The starting design was an antibody Fv directed at an AraC family transcriptional regulator from Klebsiella, its heavy chain lying across the target's strands and a helix, its light chain against a neighboring loop. All structures and binding outcomes here were computed, and none was measured.

Target, possibly a single domain of the protein: MEQHAGDFSVTVRDVRQLTQTESDLLTLLWVLEGSVNLAVAEGASQPLAADGLAIVNRNRRWSLRSAGANAVMILTLSASWLARLDNAFFAVDYQITPRTRDADDGLRRLMRQLLVSGLVNHPGHYRLEANRWLSEIALLLATRFSQPIASTPRRDTEKMEPENSQRGGADRG

Starting design: VH: QVQLKQSDAELVKPGASVKISCKASGYGFTIDVYHWVKQKPEQGLDWIGYIYPLLGVTKYNEKFKDKVTLTADKSSSTASMHLNSLTSEDSAVYFCKRSFGSLEYWGQGTTLTVSS VL: DILMTQSHKFMSTSVGDRVSITCKASQDIHTYLAWYQQKPGRSPKVLIYSASNRYTGVPDRFTGSGSGTDFTLTISNVQSEDLTDYFCQQGFDYPYTFGVGTKLELK

A model of the two together, with the target as the first chain:
């Protein structure tokens, strides 16, 4: 499934290796079948099992990798479209966290509706339906998935007690 | 290379049911749309419907909705069409077609003959 | 349902000629139109999708044109293997519908 209407794109892919360079796109990933491994920027590779949901904020490189059959929905939203909808939309980042668990199914439902809209061939009806669902997705992101842009990002090695966090006060250079 | 292999020709009696299968090779079975098409000799083609295995979504041409059931089996990568209550009007060649965006692949066709 | 009309069931031509096969939709289908070739005993083969885009591996002597309701498949420099059936299909709205076909024959 692949749909594109200028300011967004929707595709479903069976991924082996996919690498995306930094771009001005907000990306939502939903593993519909199988599993993949996601790496964002310099972060550690994380598994996404079936039903796994992830958000990649703008200007991050990312990659997907899998050895097995899978189906991943990839929804990209342009910054220009989102800024016209809400000029403060990118004053924050967006993230799936344990706190969003009660909203995750709502996001999946909206993303599923967007996929179902792609089965409608009439171009005018498709665009109307897609804009409906995308607006609802944007509202849900803004109200339930937003987080402050981190001034001191959590490093992946902090949960493994990295030596860098012990030496943070000693660096002068 | 993606290929579709349909089940063998069928000779059946009126009133019976039949299942025509369409086995996909390669990756991506569930992310493709599987259409079914009927062709009678010397006549045009009729679109029967589709199944999208990923979401379990089907769409039927109204003229076949009470005749046809479309299914997909993810474990065997097989799309199937079940036809019920067969009559001589159901005698035709039936094709499956695998679609992904602008890409499409056709099965070889399955001849169904309904003879009293 | 959207009716797809091919006004000529048969057309005669010679090897080396140019022939144009027409298809008319009963309503505006924009460019959601495909052209198929079908040889006896074979499955349909897509030639053109989206009215004018040649499918991978299709010779450049096949050209699709038109939008809205009127569409044309043009075969330049007709070859002997081109003497077979051609039909259009709209993919704009359900149910998808096909033209009844045009058989291209040797003059």

Binder residues carry the prefix H: or L:, and unprefixed residues belong to the target. Numbering runs sequentially along each chain and follows no antibody scheme.

CDR-H1 sat on the strand residues M1, V12, R13, E33 and A71, with framework H:K74 forming a salt bridge to E33. CDR-H2 reached from these strands to the helix bearing R112, L115 and L119, while H:F100 in CDR-H3 rested on M1. The light chain met L119, N121 and P123. This design served as the current lead until another outranked it.

The first design carried L:Y94→R in CDR-L3, where the tyrosine had hydrogen-bonded to the backbone of L119. Predicted affinity was severely compromised. No reliable pose emerged. Arginine can donate hydrogen bonds too, but its flexible, charged side chain probably made a poor substitute for a rigid ring at the end of this hydrophobic stretch of helix.

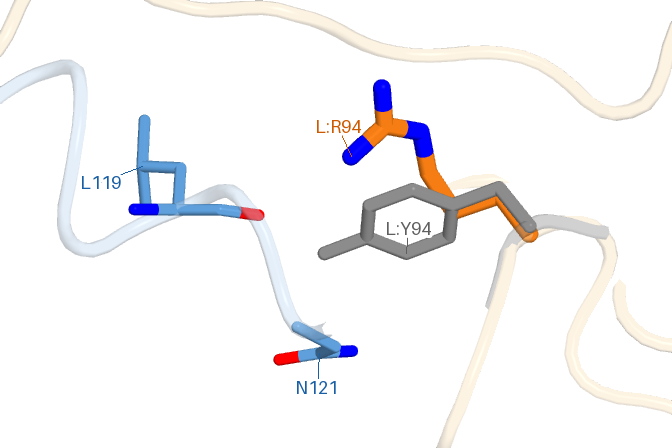
L:Y94→R laid onto the earlier pose near L119 and N121, with the old side chain gray, the new one orange and target residues blue. Here and below, any dashes link polar atoms that lie close in one sampled model; the text goes by what most predictions agree on, which may be fewer bonds.

H:Y52→R replaced a CDR-H2 tyrosine that lay against M1 and L119. The modelled interaction with the target suffered. The variant could not be placed with confidence, though a charge between nonpolar side chains would plausibly serve less well than a broad aromatic face.

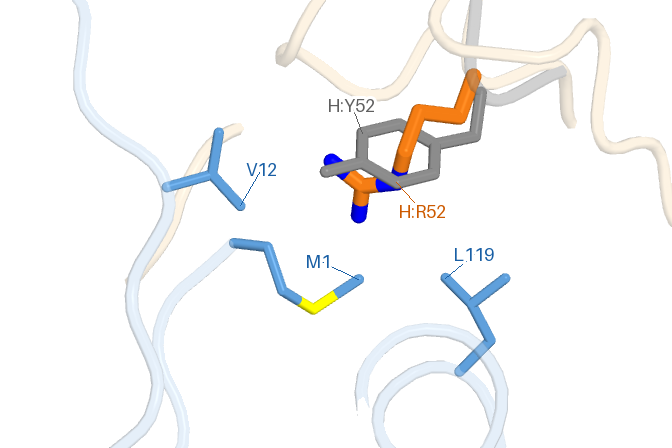
H:Y52→R laid onto the earlier pose, with M1, V12 and L119.

In CDR-H1, H:T30→Y changed a threonine that both touched and hydrogen-bonded to E33. The variant's predicted grip was far looser than before. Its placement was uncertain, and the long tyrosine side chain may simply have been too large for this spot.

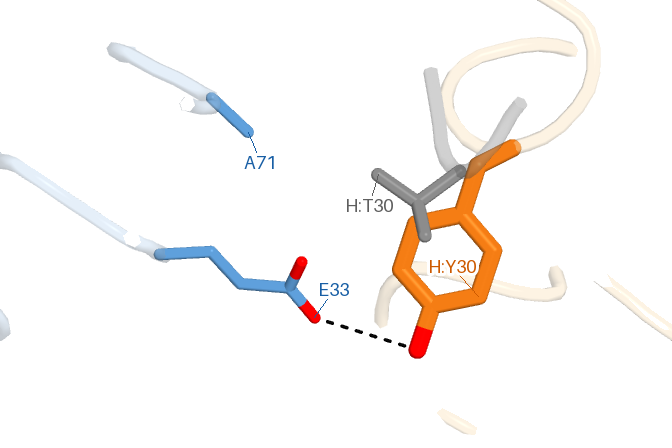
H:T30→Y with E33 and A71.

H:L55→E altered a CDR-H2 leucine that leaned on R112 and L115 and hydrogen-bonded to R112 through its own backbone. Computed affinity dropped sharply, and no trustworthy pose was found. Glutamate might seem a natural partner for R112, but it presumably could not replace the leucine's close nonpolar fit against L115.

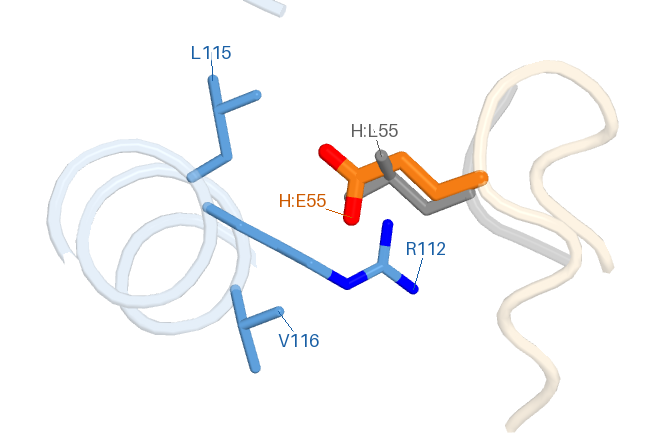
H:L55→E laid onto the earlier pose, with R112, L115 and V116.

H:L55→F exchanged the same leucine, with its contacts to R112 and L115, for an aromatic residue. The predicted interaction suffered badly. Again the pose was unresolved. Together, these swaps suggested that the site required leucine's shape as well as its hydrophobicity.

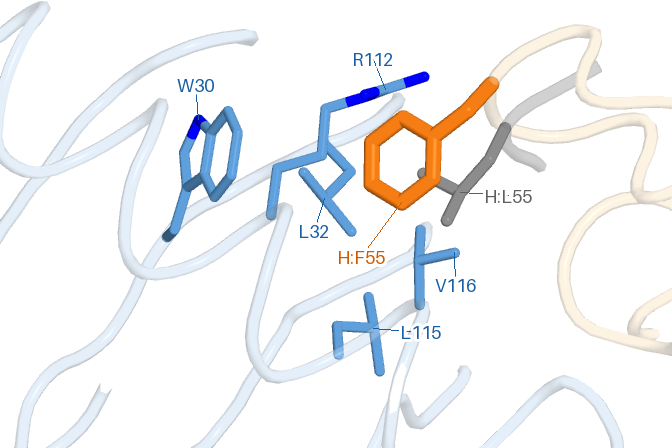
H:L55→F with W30, L32, R112, L115 and V116.

H:S102→N changed a CDR-H3 serine that had no consistent contact with the target. The modelled grip was tighter than before, and this design became the current lead. The pose shifted, yet the asparagine found no lasting partner either. Direct contacts did not explain the gain, which may have come through the conformation of the loop.

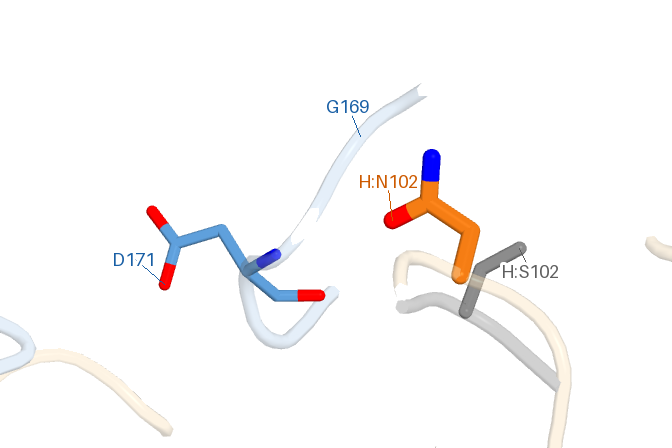
H:S102→N with G169 and D171.

Next door, H:G101→A added a methyl group to a glycine that only grazed E2. Predicted affinity was heavily compromised, and the variant had no dependable pose. Glycine permits tight approaches and backbone angles that other residues resist, and CDR-H3 may have needed either.

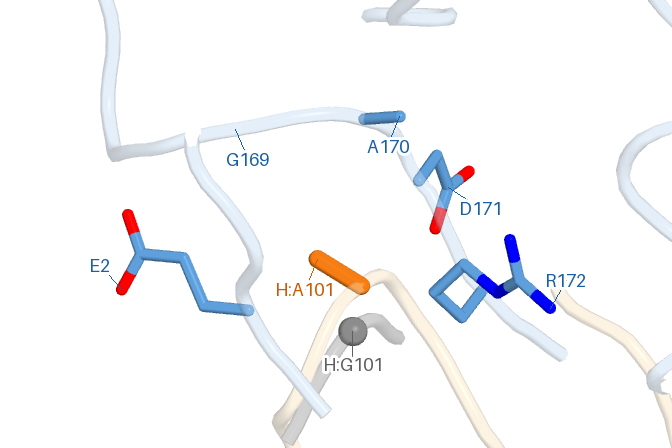
H:G101→A with E2, G169, A170, D171 and R172.

H:I31→T changed a CDR-H1 isoleucine that nestled against V12, R13, D14 and A71 and shared a main-chain hydrogen bond with M1. The computed interaction benefited, and the swap joined H:S102→N in the current lead. Threonine kept these contacts except the one with D14. As the pose shifted, L:Y94 gained contact with V120 and H:L54 left V12. A smaller, more polar side chain with the same branching may have suited this partly charged surface.

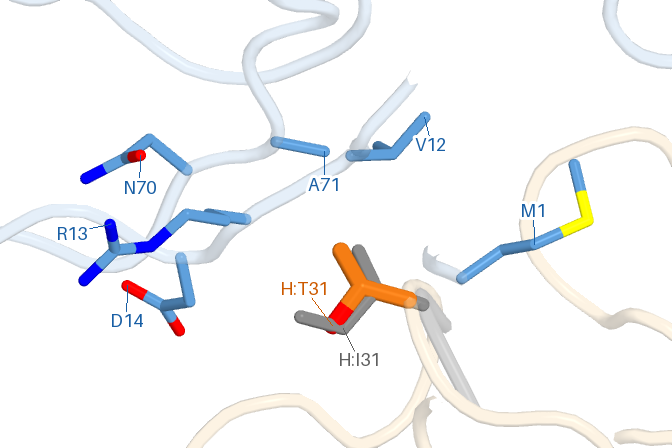
H:I31→T with M1, V12, R13, D14, N70 and A71.

The next design combined H:Y50→M and H:L54→Y in CDR-H2. H:Y50 had rested on L119 and hydrogen-bonded to its backbone, while H:L54 had sat against L32, E33 and A71. The predicted grip was much looser, and no credible pose was obtained. Methionine lacks the hydroxyl for that bond, and tyrosine could have crowded the strands, but the effects could not be separated.

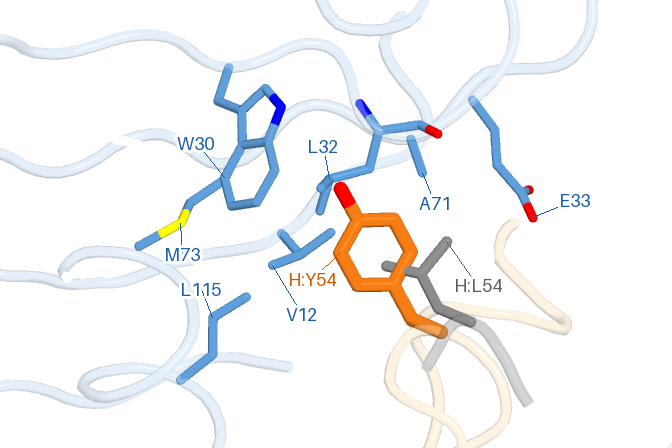
H:L54→Y laid onto the earlier pose, with V12, W30, L32, E33, A71, M73 and L115.

H:G28→H in CDR-H1 came together with H:G101→R in CDR-H3, replacing glycines that brushed D14 and E2, respectively. Modelled affinity fell steeply. The histidine lay against D14 and hydrogen-bonded to E33, while the arginine made no stable contact.

In the shifted pose, H:L54 regained V12, and hydrogen bonds returned between the H:L55 backbone and R112 and between L:Y96 and N121. However, H:Y27 lost R16, H:T31 lost R13, and H:Y50 lost its bond to L119. New hydrogen bonds were thus no guarantee of a better design. The alanine result made losing H:G101 a reasonable suspect, although neither swap was tested alone.

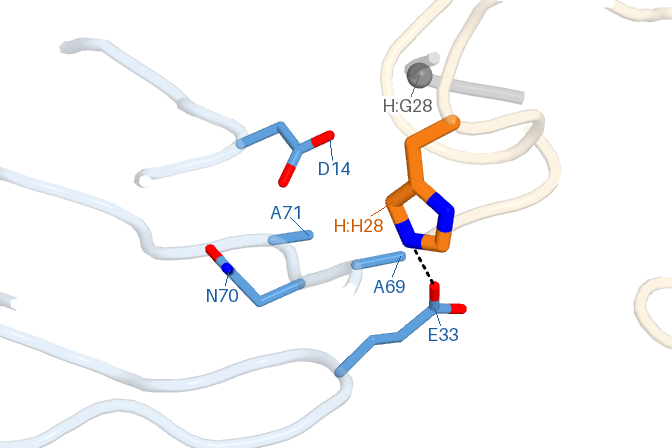
H:G28→H with D14, E33, A69, N70 and A71, the old binder laid onto the new pose.

H:L55→F was then tried in the current lead, where the leucine's only contact was with L115. The predicted interaction suffered greatly, with no reliable pose. The intervening swaps had apparently made no more room for a ring beside the helix.

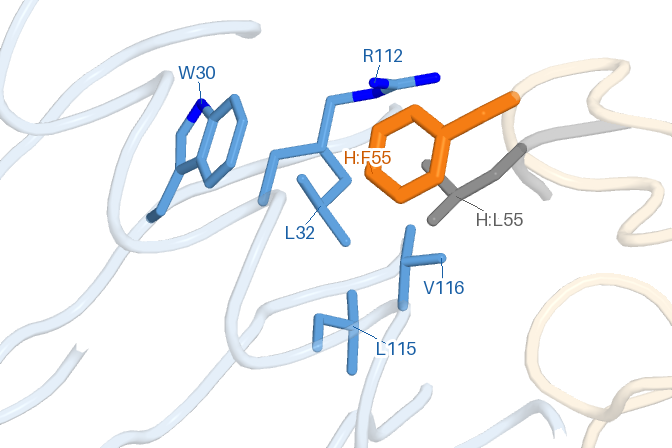
H:L55→F with W30, L32, R112, L115 and V116.

H:L54→F changed only the leucine lying on L32, E33 and A71. The variant's computed grip was far looser than before, and its position could not be established. Like the earlier design with tyrosine here, it suggested that an aromatic ring fitted these strands less well than a compact, branched side chain.

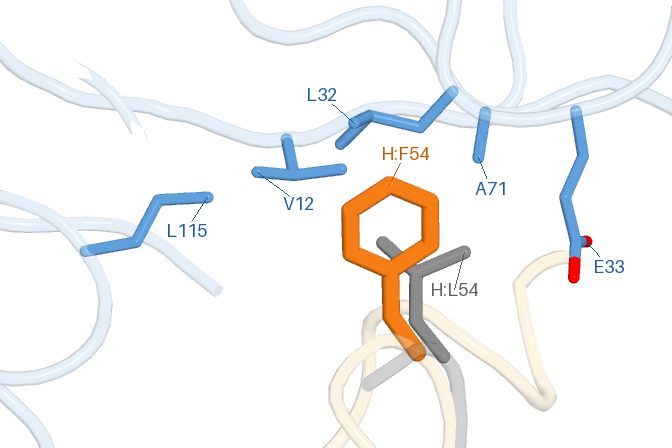
H:L54→F laid onto the earlier pose, with V12, L32, E33, A71 and L115.

H:Y52→I put an aliphatic residue in place of the tyrosine spanning M1 and L119. Predicted affinity was badly compromised. The binder adopted a different pose, in which isoleucine merely skimmed E33 and A71. Since arginine had also fared poorly, neither length nor hydrophobicity alone seemed able to stand in for the ring.

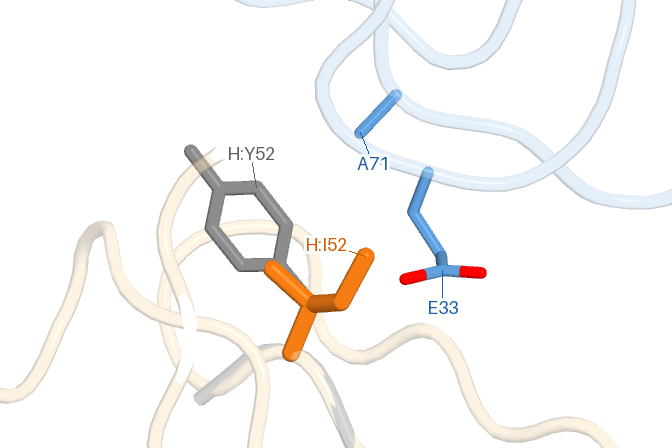
H:Y52→I with E33 and A71, the old binder laid onto the new pose.

In CDR-L3, L:F92→V shortened a phenylalanine that lay over G124. The modelled interaction suffered severely, and no convincing pose remained. A glycine leaves its backbone open to a flat ring, and valine probably could not cover that surface.

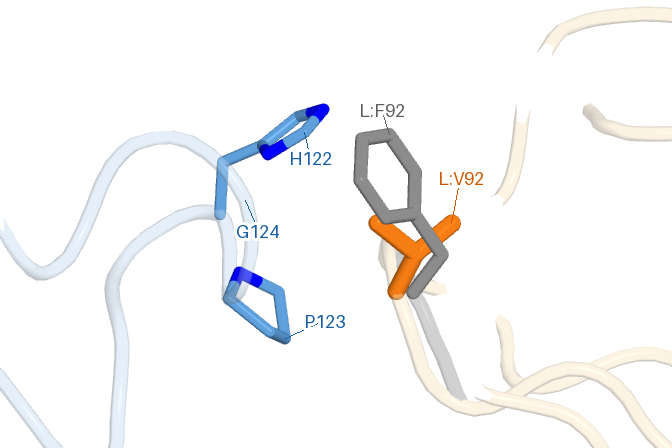
L:F92→V laid onto the earlier pose, with H122, P123 and G124.

H:T30→H was paired with L:G91→S. The threonine still touched and hydrogen-bonded to E33, and the CDR-L3 glycine made only glancing contact with P123. The predicted grip was tighter, and both swaps entered the current lead.

Histidine gave up E33 to lie against D14 and hydrogen-bond to the backbone of N70, while serine stayed marginal at P123. Elsewhere, H:F100 gained R13 and L:Y94 lost V120. The smaller polar ring may have fitted where tyrosine had not, but the gain could be credited only to the pair.

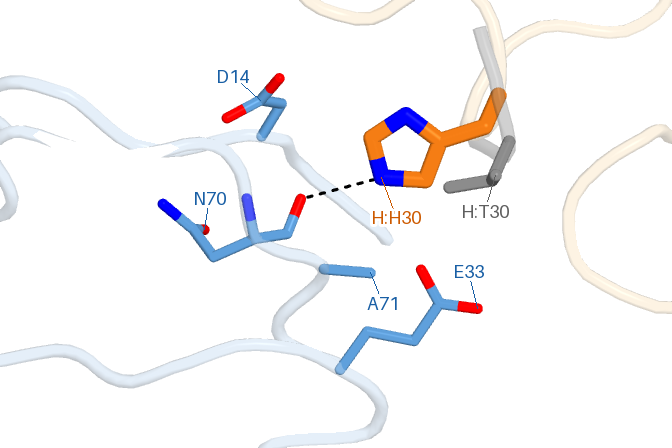
H:T30→H with D14, E33, N70 and A71.

H:K59→M replaced a CDR-H2 lysine that scarcely reached V120. Computed affinity improved, making this design the current lead. Methionine settled against V120, likely because it offered similar reach without bringing a charge to a nonpolar patch.

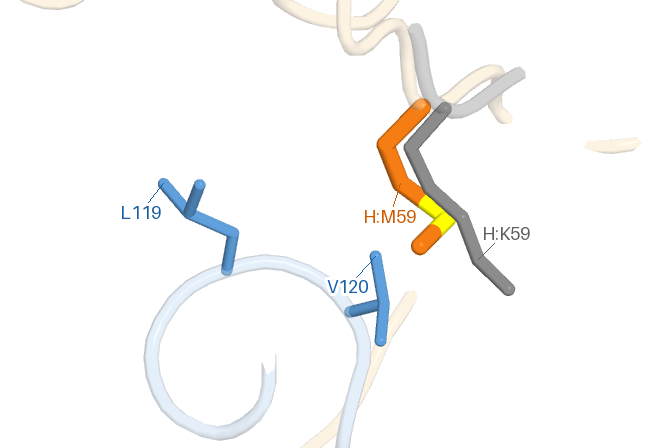
H:K59→M with L119 and V120.

That design was the best overall, carrying H:T30→H, H:I31→T, H:K59→M, H:S102→N and L:G91→S. Its interface was modelled with confidence, and its predicted binding was far better than that of the start.

Final design: VH: QVQLKQSDAELVKPGASVKISCKASGYGFHTDVYHWVKQKPEQGLDWIGYIYPLLGVTMYNEKFKDKVTLTADKSSSTASMHLNSLTSEDSAVYFCKRSFGNLEYWGQGTTLTVSS VL: DILMTQSHKFMSTSVGDRVSITCKASQDIHTYLAWYQQKPGRSPKVLIYSASNRYTGVPDRFTGSGSGTDFTLTISNVQSEDLTDYFCQQSFDYPYTFGVGTKLELK

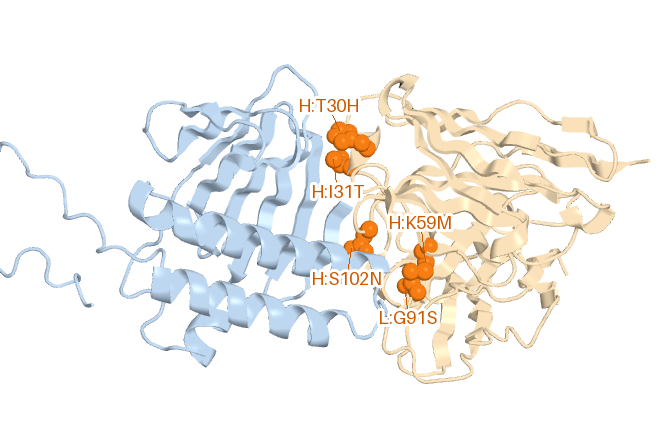
The whole final complex, with the target pale blue, the binder pale orange and side chains that differ from the start shown as orange spheres.

Against this target, the predictions favored closely fitted nonpolar contacts along the helix: leucine at H:55 against L115, tyrosine at H:52 between M1 and L119, and methionine at H:59 against V120. They also favored keeping the tyrosines that hydrogen-bonded to the L119 backbone, L:Y94 and H:Y50, although the latter was changed only in a pair. The adjoining loop suited phenylalanine at L:92, over G124 and H125.

On the strands, the predictions favored leucine at H:54 and a small polar threonine at H:31. Histidine at H:30, reaching D14 and N70, was supported only in company with serine at L:91. In CDR-H3, glycine was preferred at H:101 and asparagine at H:102, the latter for reasons the contacts left unexplained. H:F100 on M1 and the H:K74 salt bridge to E33 persisted but were never varied.

The swaps to avoid, by these predictions, were charges at H:52, H:55 or L:94, large aromatic rings at H:30, H:54 or H:55, branched aliphatic replacements for the rings at H:52 and L:92, and added bulk at H:101.